The starting design is a helical minibinder of 87 residues, aimed at a VOC domain-containing protein from Pararhodobacter.

Target sequence: MRLSHVNLVARDGEGLTAFYVAAFGLQVLRARRLVDGPVFFRGMGLARAFHSTWLGFPEGGPFLEIFDFDAPVWTTPQGPDAPGLRHLAFRVTDLAATRERVLAAGGSAQGAITNLGSEAAPILAVYLRDPEGNLLELEQA

Starting design: SDEDEELERLLKRVLKKAGYTKSQAEYLIEYIKRRLKKARADVSDPEERRRTLRRPLSILKALLEKNKNRGDDDDDDEEIRRRYLRR

Co-folded model of the target and the binder:
């Protein structure tokens, strides 16, 4: 058994896709496509069509699945202590540079850069948000 | 249009220099072009135009930030700043 993907629902699926491609160098594994029909509606328990995009990491592993719906529901971004699926964590080689790209691409800061390891063996981390308000963590070891 | 074609050529050079693959660059170029065209053609309200432009301009900023961090900032990067990002 392995994790196949993580799903995000976006109000602007194309914009969120552009963010992850630009800031993280993800690749479009499957172009944005309409998902419509009774099989999908029965599977999700929701009779609404949507568009789906798949973004992959260069090294493989789980992909990101981005759904967007017509007439999207607005929700307030939840804090890091709210129950549920909460954040994605990305291991990166240059945390400071990646943070600046995230901010430039339309993300936002959540917390400060911290060292979760020791001075001799640092593990840098920072929490951010993507343009949809989803929590992200960058980690550099 | 001639302006759109010039933008595409400029972005292709900047994105290649920044290390994006051909498919990543094609996605980003088409995204930016569509959103700038929409803002130019469909929007007379300055507030709505600003909102429409926010994300494509942010993407441009991120591309330039990547080149700047690598010390590869050049005339092409400056042209994007001049046309789209300088206020």
């Amino acid at each position: 058994m392995r994790l196949s993907h993580v799903n995000l629902v976006a109000r602007d699926g194309e914009g969120l896709t552009a963010f992850y491609v630009a800031a993280f160098g993800l690749q479009v594994l499957r172009a944005r496509r309409l998902v419509d029909g009774p099989v999908f509606f029965r599977g999700m328990g929701l009779a609404r069509a949507f568009h789906s995009t798949w973004l992959g990491f260069p090294e493989g592993g789980p992909f990101l699945e981005i759904f967007d719906f017509d007439a999207p529901v607005w929700t307030t971004p939840q804090g890091p202590d709210a129950p549920g699926l909460r954040h994605l964590a990305f291991r990166v080689t240059d945390l400071a540079a990646t943070r600046e790209r995230v901010l430039a691409a339309g993300g936002s800061a959540q917390g400060a850069i911290t060292n979760l390891g020791s001075e001799a063996a640092p593990i840098l981390a920072v929490y951010l948000r993507d343009p949809e308000g989803n929590l992200l963590e960058l980690e550099q070891a | 249009s001639d302006e759109d074609e010039e933008l595409e050529r400029l972005l292709k050079r900047v994105l290649k220099k920044a290390g994006y693959t051909k498919s990543q660059a094609e996605y980003l170029i088409e995204y930016i072009k569509r959103r700038l065209k929409k803002a130019r053609a469909d929007v007379s309200d300055p507030e709505e135009r600003r909102r429409t432009l926010r994300r494509p301009l942010s993407i441009l900023k991120a591309l330039l930030e990547k080149n700047k961090n690598r010390g590869d900032d050049d005339d092409d990067d400056e042209e994007i700043r001049r046309r789209y990002l300088r206020r």

The binder's second helix lies along the target helix running from Glu14 to Ala22, while its third reaches across to the helix bearing Arg101, Ala104 and Ala105. Every structure and binding outcome here is computed, and none comes from an experiment.

The first variant, Tyr31Asp, is predicted to bind far worse than the start. The binder's tyrosine rests on target Glu14, Gly15 and Ala18, whereas the aspartate leaves no reliable pose. It probably covers this shallow patch poorly and brings negative charge close to target Asp12 and Glu14.

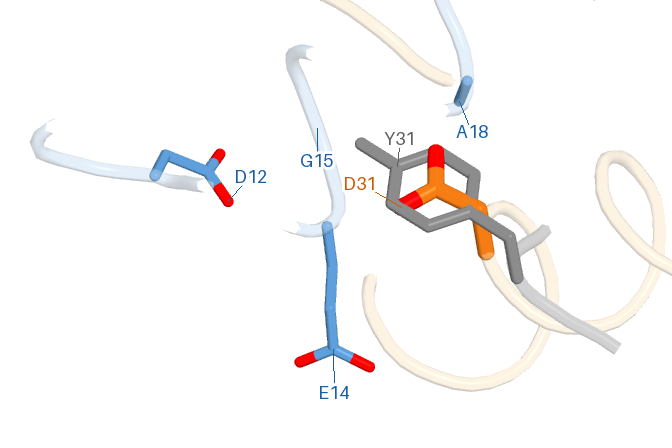
Tyr31Asp beside target Asp12, Glu14, Gly15 and Ala18, with the old side chain gray, the new one orange and target residues blue. Throughout, dashed lines are the polar contacts of just the one model drawn; the description keeps to bonds found in a majority of the models.

Tyr27Glu also makes predicted binding much worse. The tyrosine hydrogen-bonds to the backbone of target Glu14 and lies against Thr17, Ala18 and Val28. Glutamate keeps only the Thr17 and Val28 contacts, and salt bridges from binder Arg35 and Arg55 drop out. A carboxylate seems a poor substitute on this largely nonpolar surface.

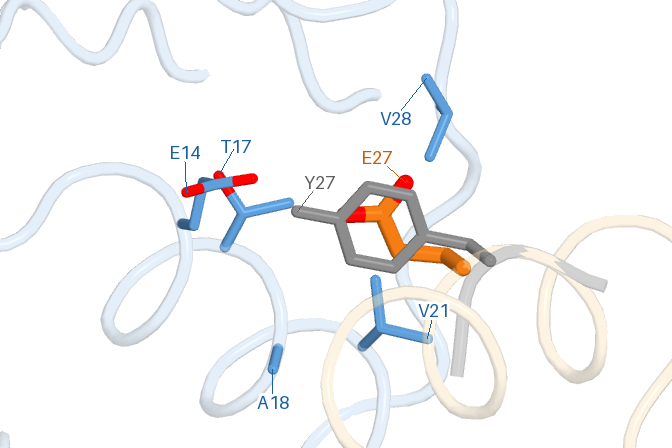
Tyr27Glu with target Glu14, Thr17, Ala18, Val21 and Val28.

With Gln24Glu, the binder is predicted to bind far worse. Gln24 touches target Val21 and hydrogen-bonds to the backbone of Gly25 and Leu26, but glutamate gives no dependable complex. The two have nearly the same shape, so the likely cause is the new charge or the missing amide hydrogen-bond donor.

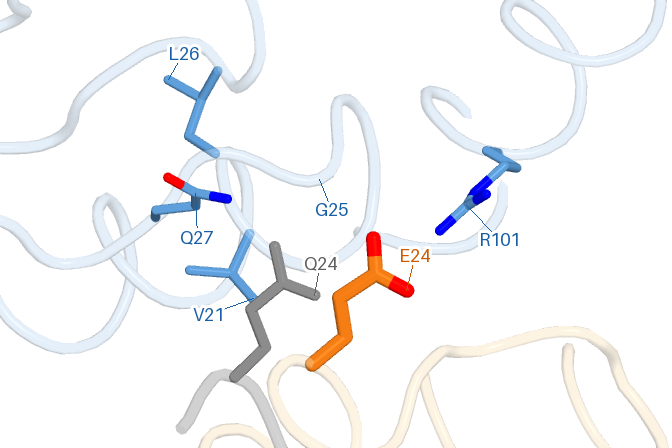
Gln24Glu near target Val21, Gly25, Leu26 and Gln27.

Together, Ile32Ser, Lys37Glu, Ser58Val and Lys61Leu are predicted to bind much worse. Binder positions 32 and 37 have no steady target contact before or after. Position 58 loses target Ala105, position 61 loses its faint touch on Ala104, and binder Ile59 leaves Ala18. No single edit can be assigned the loss.

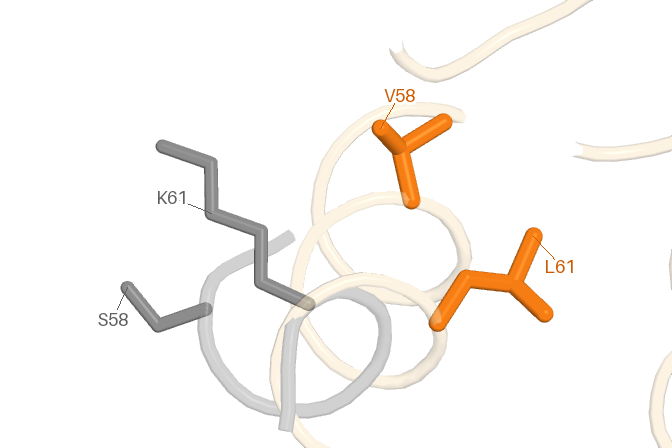
Ser58Val and Lys61Leu, with the old binder laid onto the new pose and no target residue close enough to draw.

Tyr27Ile gives far worse predicted binding. Of the tyrosine's partners on the target, isoleucine retains only Val28. Since both a charged and a nonpolar replacement fare badly, the site probably depends on the ring's reach and its hydrogen-bonding hydroxyl.

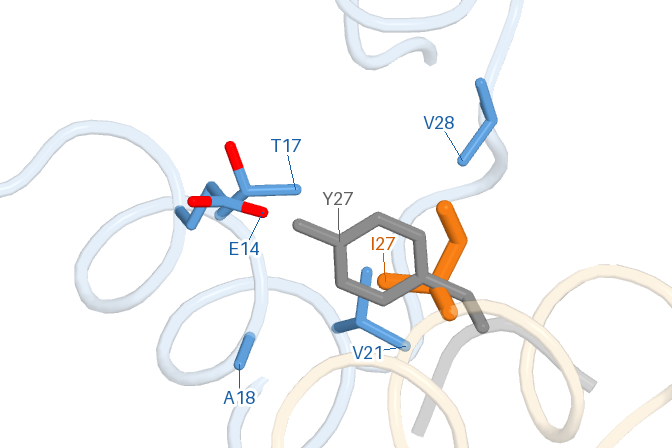
Tyr27Ile with target Glu14, Thr17, Ala18, Val21 and Val28.

Leu28Met is likewise predicted to bind far worse. The binder's leucine sits on target Ala18, Val21 and Ala22. Methionine gives up Ala18, and binder Ile59 loses Ala22. These modest changes hardly explain so large a drop, though a longer, unbranched chain may fit awkwardly here.

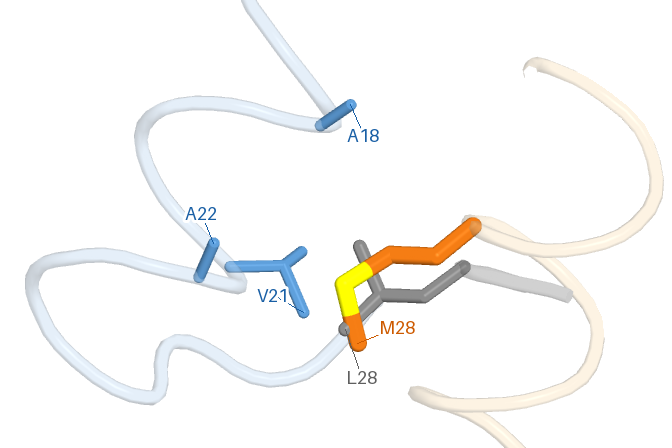
Leu28Met against target Ala18, Val21 and Ala22.

Ser58Pro leaves predicted binding about the same, and is not kept. Serine rests on target Ala105, while proline only grazes Ala104, Ala105 and Gly106. Binder Gln24 and Tyr27 lose hydrogen bonds to the target backbone and Arg55 gains one at Pro131, so the interface shifts without a clear net effect.

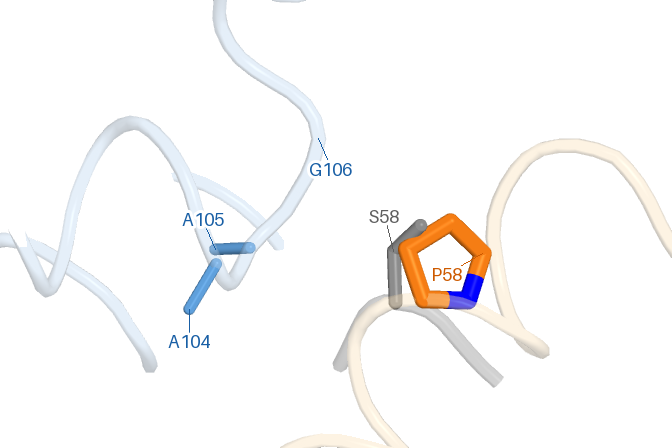
Ser58Pro beside target Ala104, Ala105 and Gly106.

Tyr31Phe is predicted to bind better, and becomes the working design. The ring covers target Glu14, Gly15 and Ala18 as before, although binder Arg55 loses its salt bridge to Asp12. The contacts do not explain the gain. Possibly the ring is what matters, and a hydroxyl with no hydrogen bond to the target is a small burden.

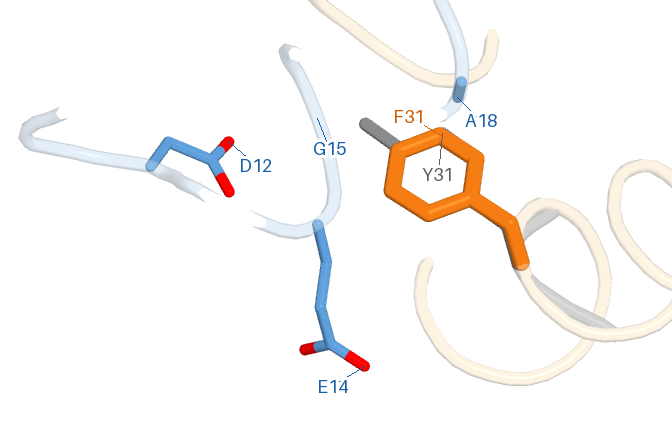
Tyr31Phe over target Asp12, Glu14, Gly15 and Ala18.

A variant combining Ser23Phe, Tyr27Ser, Phe31Tyr and Ser58Val is predicted to bind far worse than the working design. No convincing pose remains. It removes Ser23's hydrogen bond to target Gln27 and the ring at binder position 27. The earlier variants make that ring a suspect, but these edits are not separated.

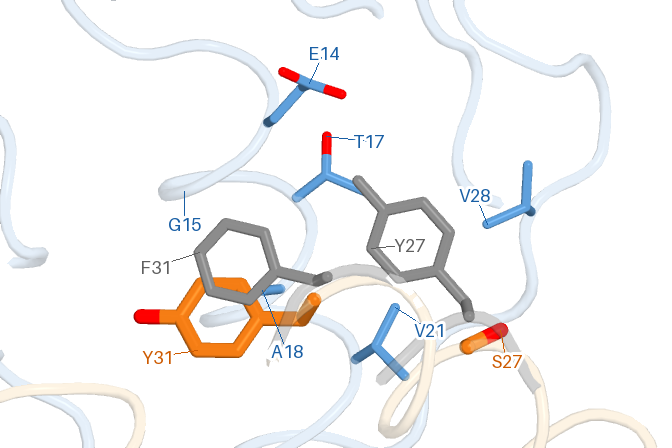
Tyr27Ser and Phe31Tyr, laid onto the earlier design's pose, near target Glu14, Gly15, Thr17, Ala18 and Val28.

Gln24Arg makes predicted binding far worse. Glutamine fits against target Val21, Gly25 and Gln27 while bonding to the loop's backbone, and with arginine the pose becomes uncertain. Arginine can donate hydrogen bonds, so donors alone seem insufficient. The loop appears to suit a neutral amide of glutamine's length.

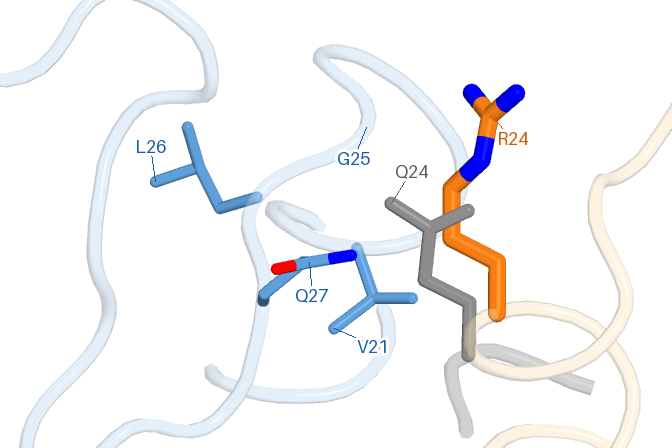
Gln24Arg beside target Val21, Gly25, Leu26 and Gln27.

Combining Gln24Arg, Tyr27Val, Arg34Ala and Ala62Arg again yields much worse predicted binding. The model finds no reliable placement. The edits remove the side chains that bond to the target backbone at positions 24 and 27, delete a salt bridge to target Glu14, and add bulk facing Ala104 and Ala105. Gln24Arg does comparable harm alone, so little is learned about the others.

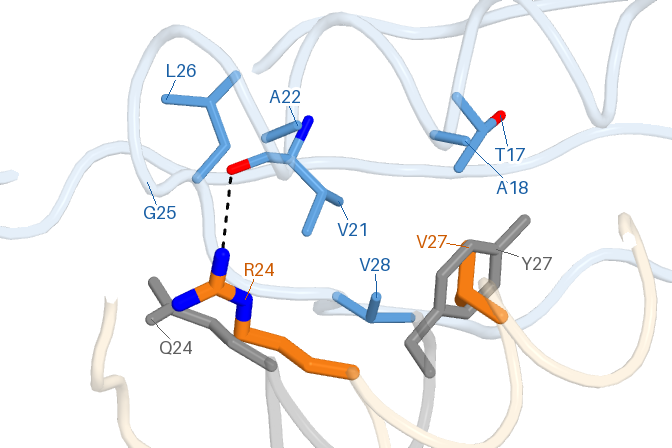
Gln24Arg and Tyr27Val near target Thr17, Ala18, Val21, Gly25, Leu26 and Val28.

With Asn69Gln, the binder is predicted to bind better, and the edit joins the working design. Asparagine only brushes target Ala97. Glutamine, one methylene longer, lies against Ala97 and Arg101 and hydrogen-bonds to both, through the backbone in the case of Ala97. That extra reach plausibly secures this end of the third helix. Binder Arg55 also regains its salt bridge to target Asp12.

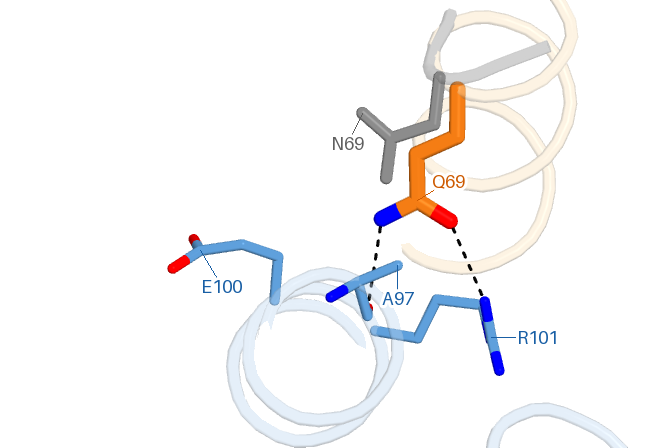
Asn69Gln with target Ala97, Glu100 and Arg101.

Leu63Ile, Asn67Ala, Asp72Val and Asp77Met together are predicted to bind better, and all are carried forward. None of these positions steadily touches the target, before or after. Elsewhere, binder Gln24 regains contact with target Gly25, and an unfavorable approach between binder Glu65 and target Glu100 eases. The benefit may come indirectly from the binder's fold or reduced negative charge, and belongs to the set as a whole.

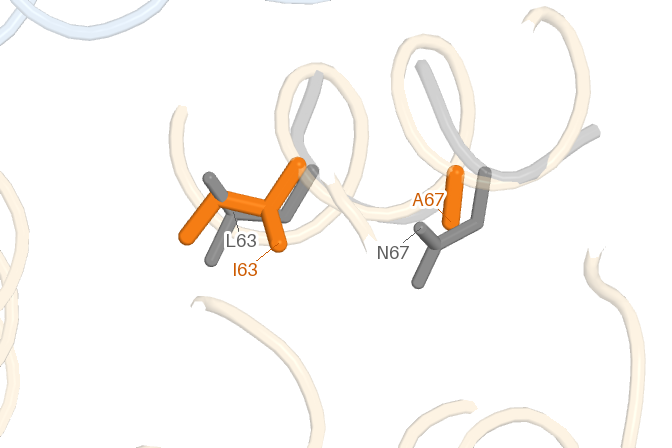
Leu63Ile and Asn67Ala, with no target residue close enough to draw.

Lys61Glu makes little difference to predicted binding, so the lysine stays. Both side chains rest on target Ala104, which suggests that this contact uses their carbon stems and is indifferent to the charge at the tip.

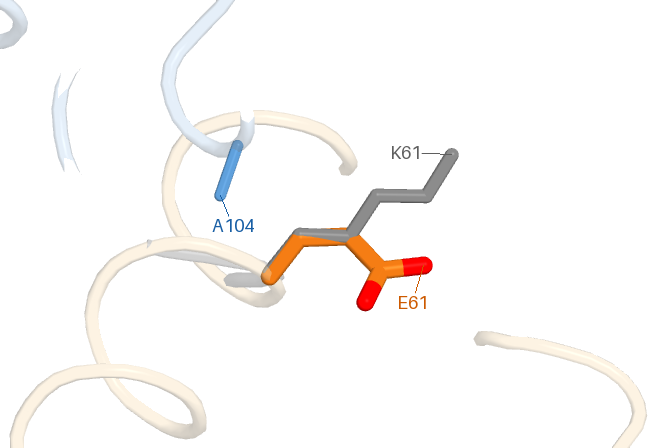
Lys61Glu beside target Ala104.

The variant with Gln24Ala, Arg35His, Ala62Ser and Gln69Met is predicted to bind worse. Alanine loses the hydrogen bonds to target Gly25 and Leu26, and histidine loses the salt bridge to Asp12. Methionine still touches Ala97 but forfeits glutamine's hydrogen bonds. Serine adds a bond to the backbone of target Arg101, which apparently does not offset the combined losses.

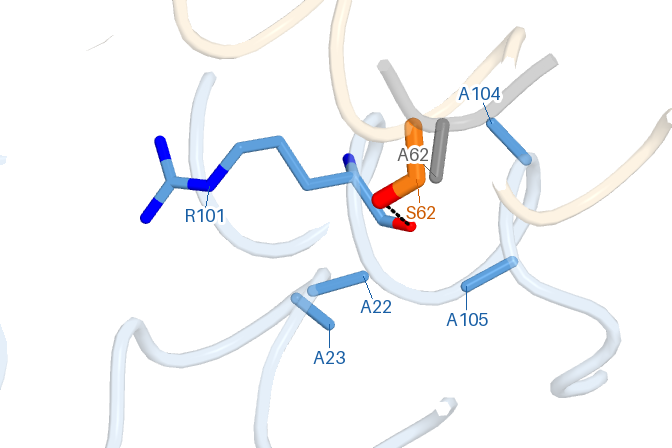
Ala62Ser among target Ala22, Ala23, Arg101, Ala104 and Ala105.

Tyr20Gln, Leu28Phe, Ile59Trp and Lys66Glu together give far worse predicted binding. No trustworthy pose emerges. The original residues at 20, 28 and 59 all meet target Ala22, and Lys66 lies against target Arg101. Two large rings could crowd the seat around Ala18 and Ala22, though the other edits may contribute.

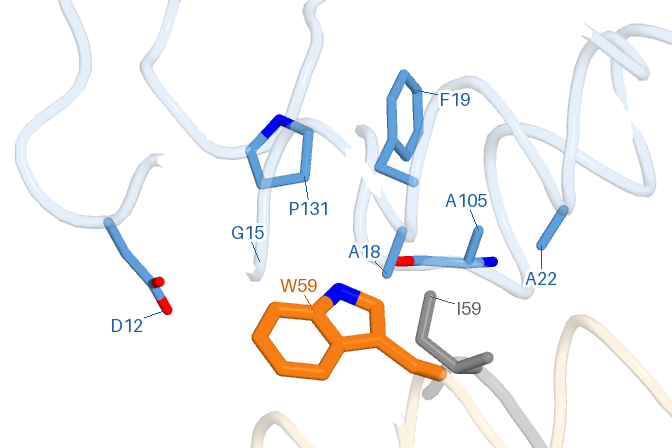
Ile59Trp, laid onto the earlier design's pose, near target Gly15, Ala18, Phe19, Ala22 and Ala105.

Leu28Glu is predicted to bind much worse. The leucine's contacts with target Ala18, Val21 and Ala22 give way to an unresolved pose, probably because these nonpolar residues offer a buried carboxylate no partner.

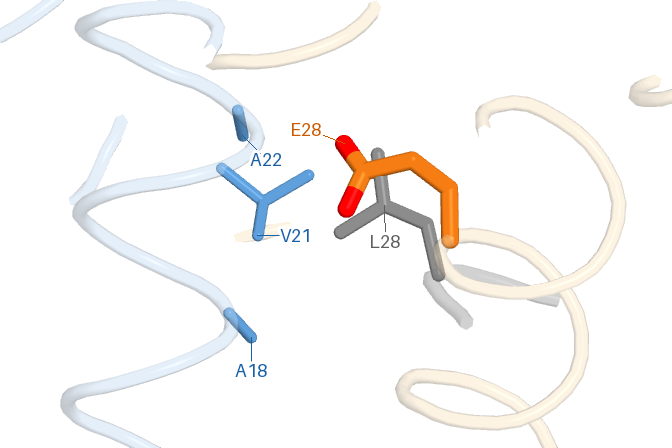
Leu28Glu, laid onto the earlier design's pose, facing target Ala18, Val21 and Ala22.

For Leu28Val, predicted binding is essentially unchanged, and leucine is retained. The valine touches only target Val21, so contact with Ala18 and Ala22 is not required of this side chain. Set beside methionine and glutamate, the result suggests a preference for a compact, branched, nonpolar residue.

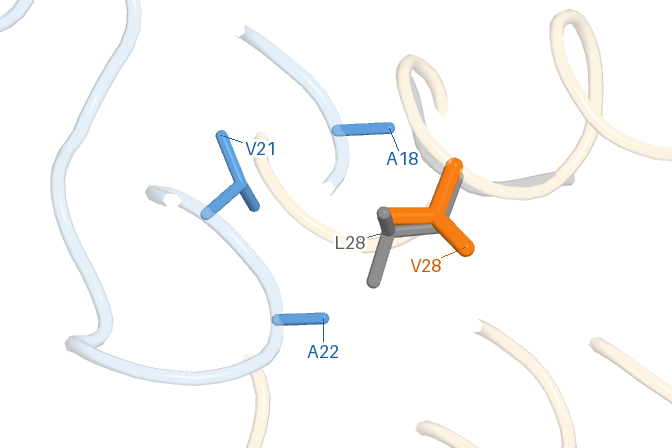
Leu28Val against target Ala18, Val21 and Ala22.

Arg55Lys is predicted to bind about as well as the working design, and is not adopted. Lysine keeps the salt bridge to target Asp12 but loses arginine's packing and backbone hydrogen bond at Gly15. Those contacts appear dispensable when the positive charge remains.

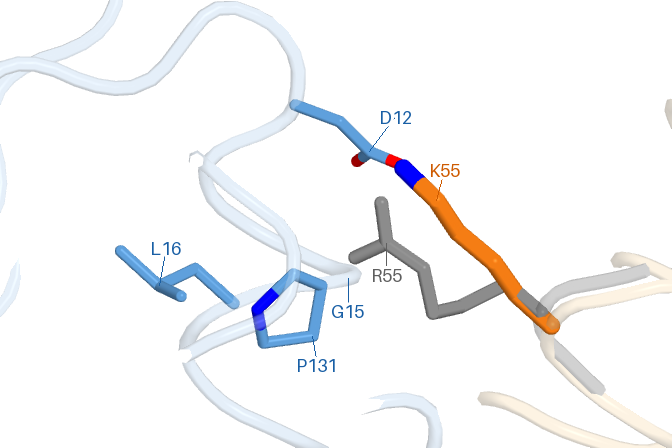
Arg55Lys near target Asp12, Gly15, Leu16 and Pro131.

The best design carries Tyr31Phe, Leu63Ile, Asn67Ala, Asn69Gln, Asp72Val and Asp77Met. It is predicted to bind far better than the start, with a confidently modelled interface.

Final design: SDEDEELERLLKRVLKKAGYTKSQAEYLIEFIKRRLKKARADVSDPEERRRTLRRPLSILKAILEKAKQRGVDDDDMEEIRRRYLRR

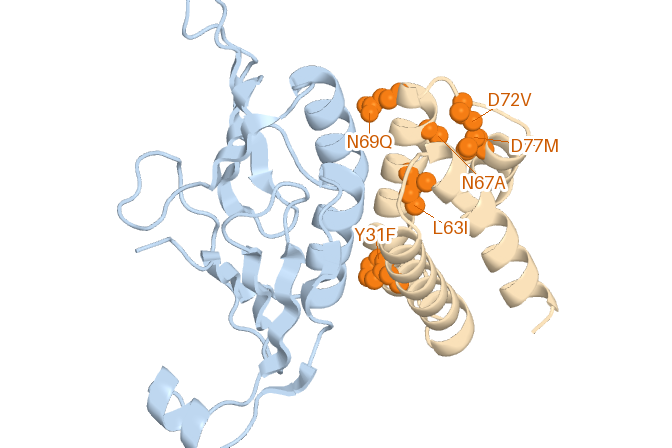
The final complex, with the target pale blue, the binder pale orange and side chains that differ from the start as orange spheres.

The predictions favor a binder that closely covers the target's small helical residues and hydrogen-bonds to the backbone around them. On the second helix, that means glutamine at 24 for the target's Gly25–Leu26 loop, tyrosine at 27 reaching the Glu14 backbone, leucine or valine at 28 against Val21, and phenylalanine at 31 over Gly15 and Ala18. On the third helix, they favor glutamine at 69 for target Ala97 and Arg101. Binder Arg34, Arg35 and either arginine or lysine at 55 complement target Asp12 and Glu14, while Tyr20, Ile59 and Ala62 cover target alanines, although these residues' individual importance is not established. There is latitude for proline at 58 and either charge at 61, and edits away from the interface can help. The predictions argue against acidic residues at 24, 27, 28 or 31, arginine at 24, methionine at 28, and giving up the tyrosine at 27.